Student: Which surface of the target, a PorT family protein from a Saprospiraceae bacterium, does this 64-residue minibinder cover?

The target is: MKTKNIFLSIITLMFFTSTSLFGQFNIRGGLNLAKISSSDKSIELKSNPGIQLGFGYELDLGSNLSFRPSLLYSQKGAKVSENNMTSNSRTNYLELPMDVHIRFGDADDNRLGIYAGPYVGFLLSATTDDANVKDLYKSTEYGFNAGLTYDIYMITVGLNYGAGLSNVADDTDIGDIEIKNQNLSLIGIFNF

The starting binder is: DIIEIIITFLRNFFRVYSEAYNYRRYIRRRYRRPSEERRRELRAFDRRVRLIFRAQLVDFLQAL

Predicted starting complex, target first:
């Protein structure tokens, strides 16, 4: 109860004072096709569909340049095939992408854009075929996003590719196997 | 009851978005050439529309 009232007061203040700042709030949703790259080529890895949802703020830096930090819930993972059996591995992250976005054209018109930036992710949960396997994964991962966008008034649609740079397997020592996230996403962003 | 709150929010959102998009098209046709006056008018309008959406979101969160 108190937490909701404080939250609403902060949101209201941010929404109605930020018009003097050069930026826009946004909410974001998308569809993920996540998989894992492995240093062991004998393992067959397939895409695992998932969703992302979040919000952020886009700071106008001038000259069609902006900086867009976001906070996302993002479902990643992979399907692992071995001996004609497929296991569904799901890893869910709280993710903080920090993208620099360049758009081309007049701000009055629909615009193409490109963006790139680092991300960090914090593991919220992990399952394989409904069994909790969070202990098999590191709590933190990081990587890099790049994407293409098209603006339609207050809506931006985009295609995102995220490449993990950190090994997400909890290092139990043996084997030299590294596992890194990859994520191809179709995203929609509403700017307000 | 929650479903009704969500439906009302979505209805108001899409109505405002559609009206705003149509008004922007009207302004583009009225000012056939890009000009500082057109840009200034569109920016002022877009700022007002953003405030409307922010108010709608706050009202929605309060209703929950």
């Amino acid at each position: 109860m108190k937490t909701k009232n404080i939250f609403l007061s902060i949101i209201t203040l941010m929404f109605f004072t930020s018009t003097s700042l050069f930026g826009q709030f946004n909410i974001r949703g998308g569809l993920n096709l996540a998989k894992i790259s492995s240093s062991d080529k004998s393992i067959e890895l397939k895409s695992n569909p998932g969703i992302q949802l979040g919000f952020g703020y886009e700071l106008d830096l001038g000259s069609n340049l902006s900086f867009r930090p976001s906070l996302l819930y993002s479902q990643k993972g992979a399907k692992v095939s071995e001996n004609n059996m497929t296991s569904n591995s799901r890893t869910n992250y709280l993710e903080l992408p920090m993208d620099v976005h360049i758009r081309f054209g007049d701000a009055d018109d629909n615009r193409l854009g490109i963006y790139a930036g680092p991300y960090v992710g914090f593991l919220l949960s992990a399952t394989t075929d409904d069994a909790n396997v969070k202990d098999l994964y590191k709590s933190t991962e990081y990587g890099f996003n790049a994407g293409l966008t098209y603006d339609i008034y207050m809506i931006t649609v985009g295609l995102n590719y995220g490449a993990g740079l950190s090994n997400v397997a909890d290092d139990t020592d043996i084997g030299d196997i590294e596992i890194k996230n990859q994520n191809l996403s179709l995203i929609g962003i509403f700017n307000f | 009851d929650i479903i009704e709150i969500i439906i009302t929010f979505l209805r108001n959102f899409f109505r405002v978005y559609s009206e705003a998009y149509n008004y922007r098209r009207y302004i583009r046709r009225r000012y056939r050439r890009p000009s500082e006056e057109r840009r200034r008018e569109l920016r002022a309008f877009d700022r007002r529309v953003r405030l409307i959406f922010r108010a709608q979101l706050v009202d929605f969160l309060q209703a929950l």

Tutor: Its two helices cover a hydrophobic patch formed by the target's N-terminal helix and nearby strands, extending past target Tyr153 to an acidic loop containing Asp106, Asp108 and Asp109. All structures and binding effects here are computed, not measured.

Student: Binder Arg24 touches target Tyr153 and hydrogen-bonds to Asp108's backbone, while Val58 meets target Phe15. What does R24Y/V58W do?

Tutor: It is expected to reduce affinity. No reliable pose emerges to explain why, and the starting design remains the parent.

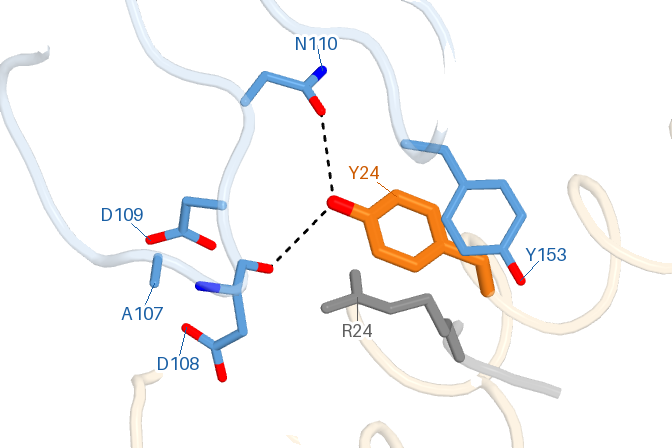
R24Y near target Asp108 and Tyr153, with the old side chain gray, the new one orange and target residues blue. Each close-up shows one of several predicted models, with close polar atoms joined by dashes; the description keeps to bonds found in a majority of the models.

Student: And L42K/R50L? Leu42 lies against target Asp108, and Arg50 against target Gln24, Met154 and Phe192.

Tutor: Expect sharply reduced affinity. The variant's placement is uncertain, so neither swap can be blamed individually.

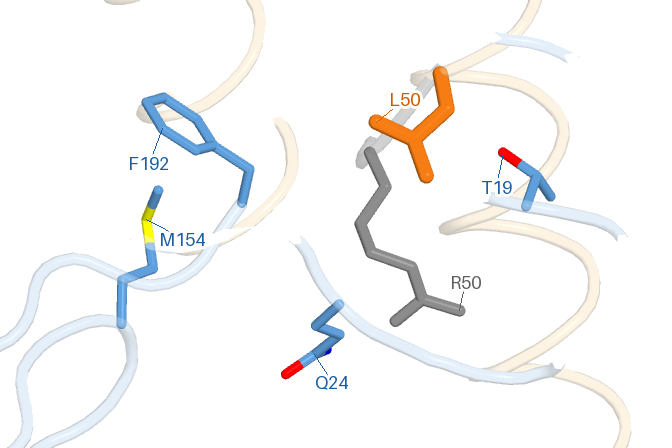
R50L beside target Gln24, Met154 and Phe192.

Student: Phe53 touches target Met154 and Phe190, and Leu57 touches target Phe15 and Phe192. What about F53L/L57F?

Tutor: This pair is expected to enhance affinity and becomes the parent. Leu53 keeps both neighbours, while Phe57 adds target Ile11 and Ile27. Its ring may fill the space between helix and strands better, though the swaps' effects are not separated.

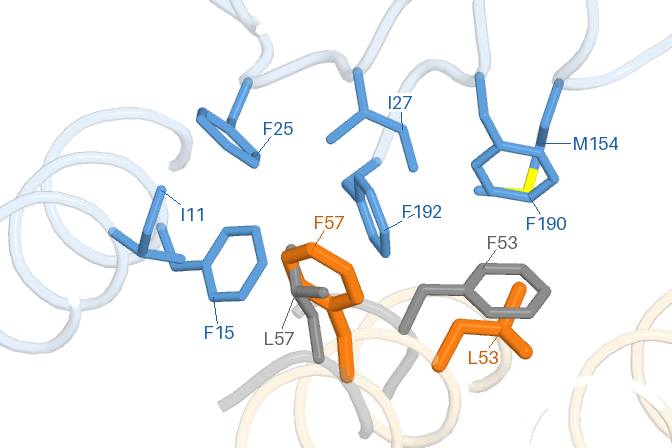
F53L/L57F among target Ile11, Phe15, Ile27, Met154 and Phe190.

Student: Tyr17 hydrogen-bonds to the backbone of target Ile152 and Met154, and Arg39 now pairs with target Asp108. How does Y17F/R39D fare?

Tutor: It is expected to reduce affinity greatly. Phe17 lacks the hydroxyl for those bonds, and Asp39 puts negative charge near target Asp108. Either could hurt.

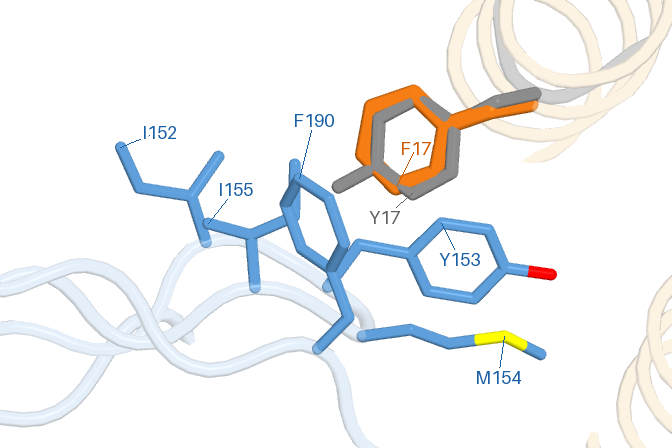
Y17F beside target Ile152, Tyr153 and Met154.

Student: R39P/L61Y changes that same arginine, plus Leu61, which rests on target Phe7, Leu8 and Ile11. What follows?

Tutor: A large reduction in affinity is expected. Tyr61 keeps those neighbours, but Pro39 loses the salt bridge and may disturb the binder's second helix.

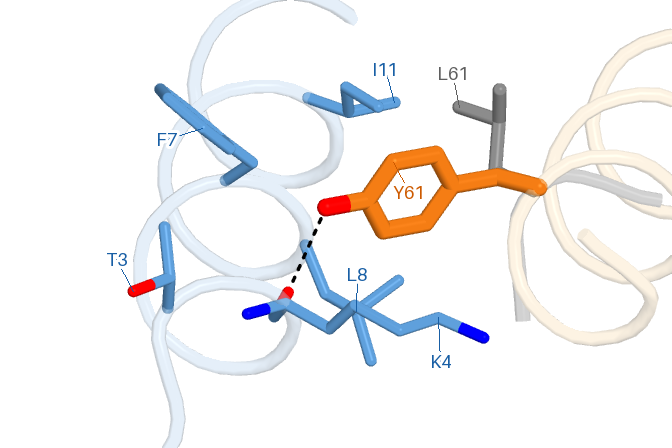
L61Y near target Lys4, Phe7, Leu8 and Ile11.

Student: What about R50I/V58K? Arg50 hydrogen-bonds to target Phe192's backbone, and Val58 contacts target Phe15.

Tutor: The swaps are expected to reduce affinity. Ile50 retains the packing without the hydrogen bond, and Lys58 shifts to target Phe16. A charge probably suits this greasy helix poorly.

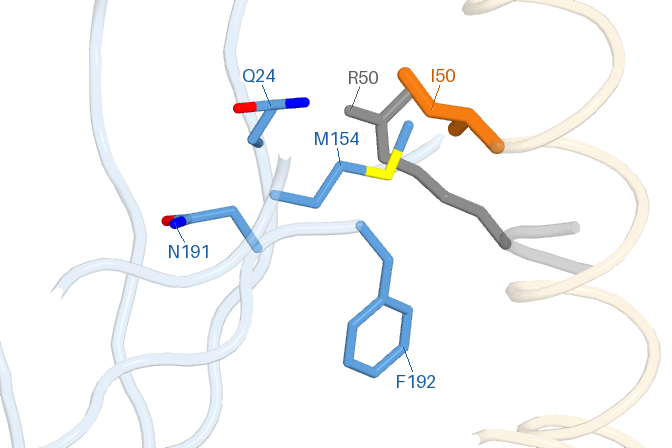
R50I beside target Met154 and Phe192.

Student: Tyr21 leans on target Ile152 and Tyr153, Pro34 grazes target Asp106, and Arg47 has no lasting partner. And Y21Q/P34A/R47K?

Tutor: Expected affinity is much reduced. Losing aromatic packing might matter, but there is no trustworthy pose to check.

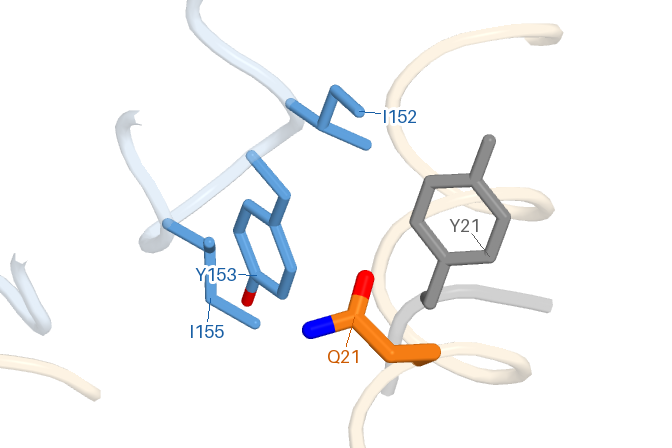
Y21Q overlaid on the parent's pose, near target Ile152 and Tyr153.

Student: How about L42R/V49W? Leu42 meets target Asp108, while Val49 only brushes target Tyr153 and Met154.

Tutor: That is expected to reduce affinity severely. The larger side chains may crowd the interface, although their positions are unresolved.

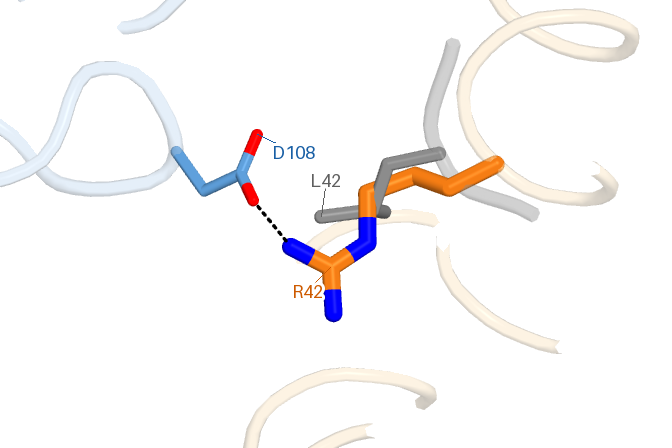
L42R beside target Asp108.

Student: Arg28 forms a salt bridge with target Asp109, and Val58 sits on target Phe15. What does R28K/V58L do?

Tutor: Enhanced affinity is expected, and both swaps carry forward. Lys28 keeps the bridge and bonds to target Asp108's backbone, while Leu58 additionally reaches target Ile11. Each plausibly improves the fit while preserving the chemistry.

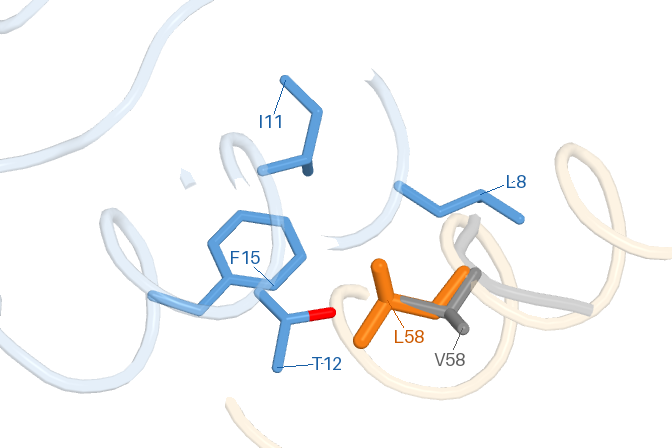
V58L near target Ile11 and Phe15.

Student: Asp46 hydrogen-bonds to target Tyr153, while Phe57 and Leu61 cover the hydrophobic patch. What about D46N/F57L/L61E?

Tutor: Together they are expected to reduce affinity markedly. No dependable pose results, but removing a ring and adding charge could both weaken nonpolar packing.

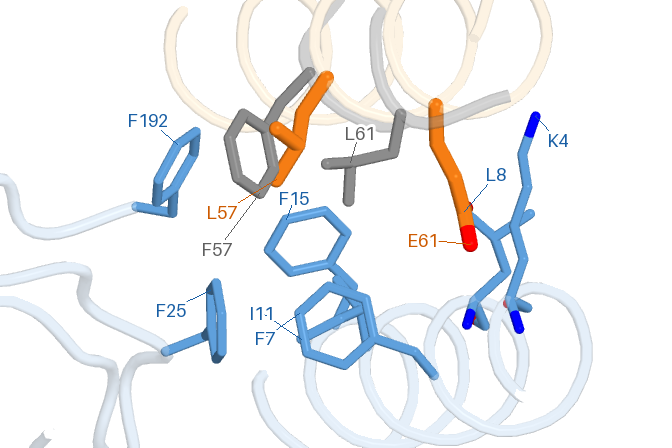
F57L/L61E overlaid on the parent's pose, near target Leu8, Ile11 and Phe15.

Student: And Y17F/R54Q? Tyr17 makes its backbone bonds, while Arg54 touches target Phe15 and bonds to Phe192's backbone.

Tutor: This variant is expected to reduce affinity. Gln54 preserves the arginine's contacts, whereas Phe17 loses the hydrogen bonds. That suggests the hydroxyl matters, without isolating it.

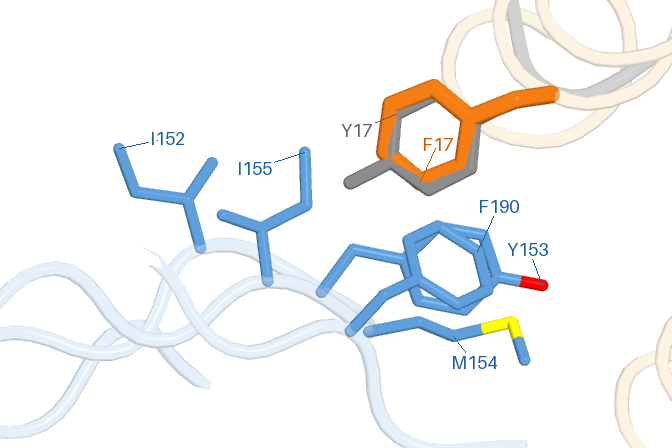
Y17F among target Ile152, Met154, Ile155 and Phe190.

Student: Pro34 skims target Asp106, and Phe57 contacts target Ile11, Phe15, Ile27 and Phe192. What happens with P34R/F57I?

Tutor: Expect a steep reduction in affinity. Arg34 finds no stable partner, and Ile57 retains only target Phe15, probably because it cannot span the patch.

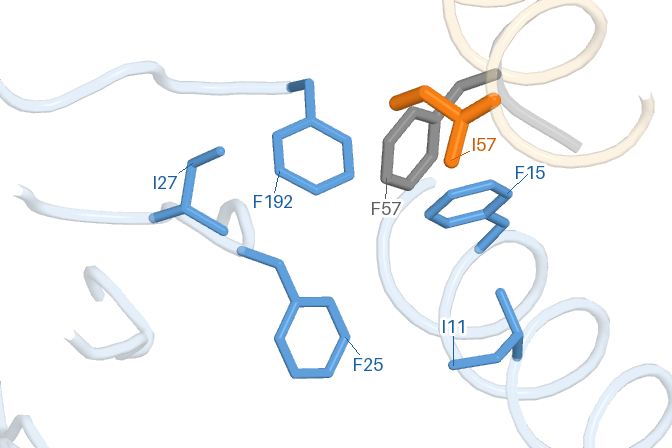
F57I among target Ile11, Phe15, Ile27 and Phe192.

Student: Lys28 holds the acidic loop, Leu53 meets target Met154 and Phe190, and Leu61 lies along the target helix. And K28V/L53N/L61I?

Tutor: These are expected to reduce affinity substantially. Val28 lets go of the loop, Asn53 shifts to target Phe192, and Ile61 keeps only target Leu8. Lost charge pairing and lost packing may both contribute.

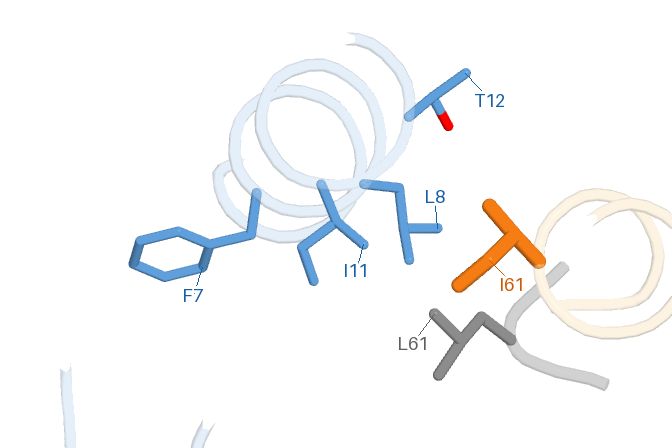
L61I near target Phe7, Leu8 and Ile11.

Student: R39K/R43F/L53R replaces that same Leu53 and two arginines that now just graze target Asp108. How does it fare?

Tutor: Affinity is expected to be greatly reduced. Lys39 stays marginal and Phe43 has no consistent contact. Arg53 bonds to target Asn191's backbone, but both it and binder Tyr17 lose target Phe190, suggesting that a long, charged residue unsettles this region.

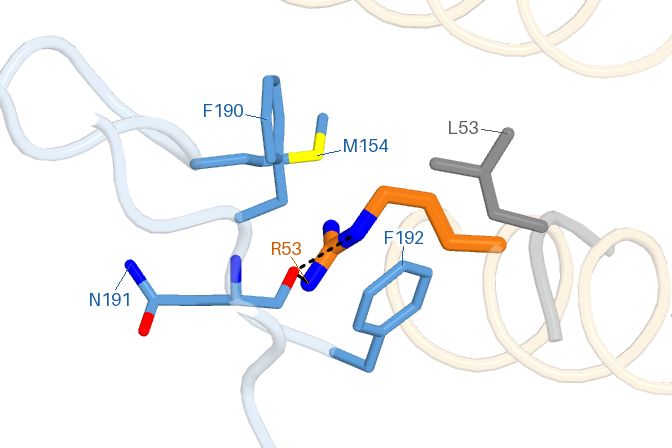
L53R beside target Met154, Phe190 and Asn191.

Student: What about Y17F/R24I/L42M? Tyr17 bonds to the target backbone, Arg24 forms a salt bridge with target Asp108, and Leu42 rests against that aspartate.

Tutor: The combination is expected to reduce affinity strongly. Its pose is uncertain, though neither Phe17 nor Ile24 could supply the former side-chain hydrogen bonds.

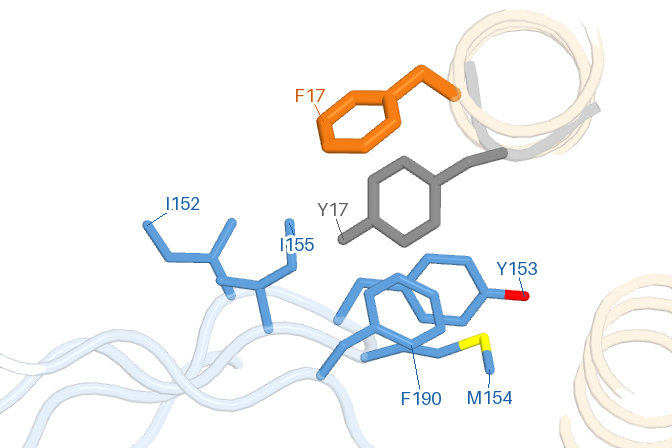
Y17F overlaid on the parent's pose, near target Ile152 and Met154.

Student: Asp46 bonds to target Tyr153, and Leu58 touches target Ile11 and Phe15. What does D46L/L58M do?

Tutor: Reduced affinity is expected. Leu46 bonds to that tyrosine only through its own backbone, and Met58 trades target Ile11 for Thr12. Either change might loosen the fit.

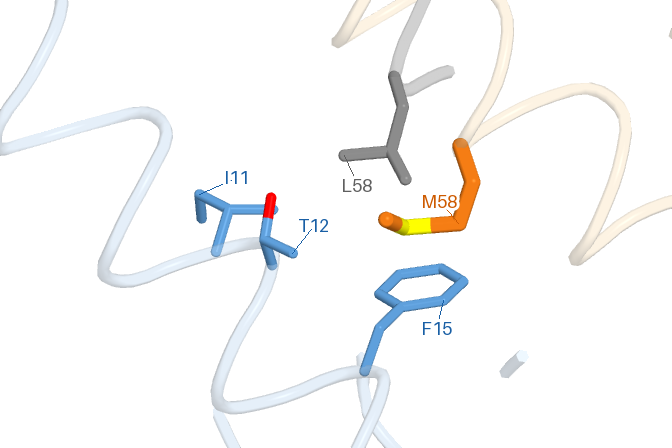
L58M near target Ile11, Thr12 and Phe15.

Student: And R50Q/F57Y? Arg50 bonds to the backbone of target Asn191 and Phe192, while Phe57 sits in the hydrophobic patch.

Tutor: They are expected to reduce affinity considerably. Without a credible pose, glutamine's shorter reach and a buried tyrosine hydroxyl remain only possible causes.

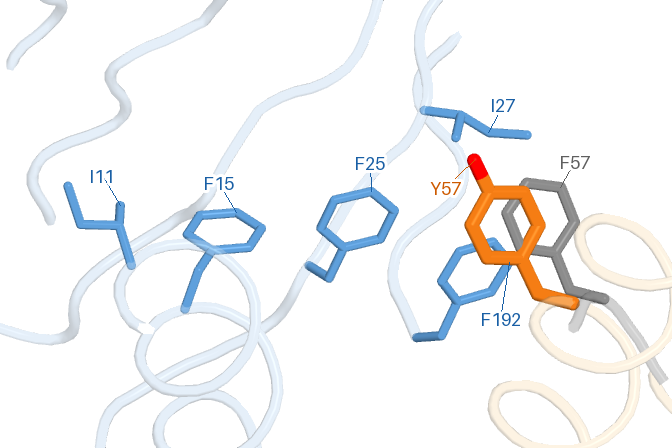
F57Y among target Phe15, Ile27 and Phe192.

Student: Arg24 contacts target Asp108 and Tyr153, Arg25 has no regular partner, and Arg39 brushes target Asp108. What about R24W/R25E/R39H?

Tutor: This variant is expected to enhance affinity and becomes the parent. Trp24 lies against target Asp108 and Tyr153, His39 hydrogen-bonds to that aspartate, and Glu25 grazes target Asn110. Binder Arg38 also gains a salt bridge to target Asp109. Ring packing and new polar contacts may together outweigh Arg24's lost bonds.

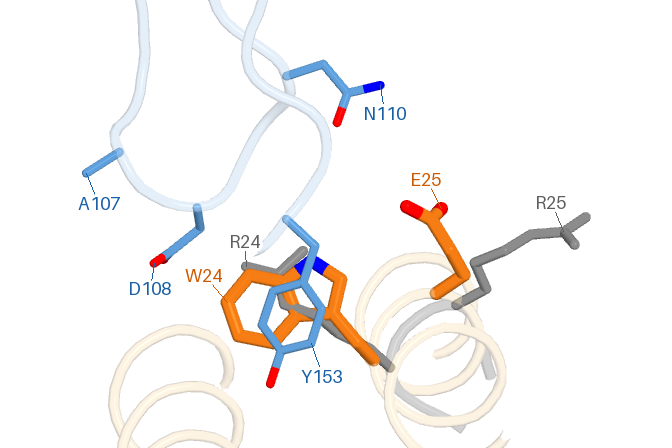
R24W/R25E near target Asp108, Asn110 and Tyr153.

Student: Which design comes out best overall?

Tutor: That one, carrying R24W/R25E/R28K/R39H/F53L/L57F/V58L. Together these swaps are expected to enhance affinity greatly over the start, and the interface is predicted with confidence.

Its sequence is: DIIEIIITFLRNFFRVYSEAYNYWEYIKRRYRRPSEERHRELRAFDRRVRLILRAQFLDFLQAL

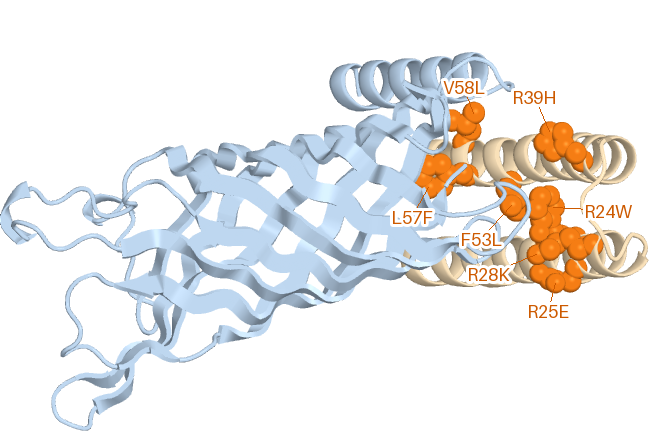
The whole final complex, with the target pale blue, the binder pale orange and side chains that differ from the start as orange spheres.

Student: What does this target want from a binder?

Tutor: On the hydrophobic patch, the predictions favor well-fitted nonpolar binder residues: Phe57 between the target's helix and strands, Leu53 and Phe13 against target Phe190, and Leu58 and Leu61 along the target helix.

Around target Tyr153, they favor aromatic packing from binder Tyr17, Tyr21 and Trp24, with hydrogen bonds from Tyr17's hydroxyl and Asp46. Binder Arg50 and Arg54 combine packing with bonds to the target's C-terminal backbone. The acidic loop suits positive charges and hydrogen-bond donors, here binder Lys28, Arg38 and His39.

Because the swaps come in groups, individual warnings are tentative. Still, the predictions argue against removing the binder's hydroxyl at 17, replacing Arg50 or Phe57, putting aspartate or proline at 39, and placing charged or strongly polar side chains at 53, 58 or 61.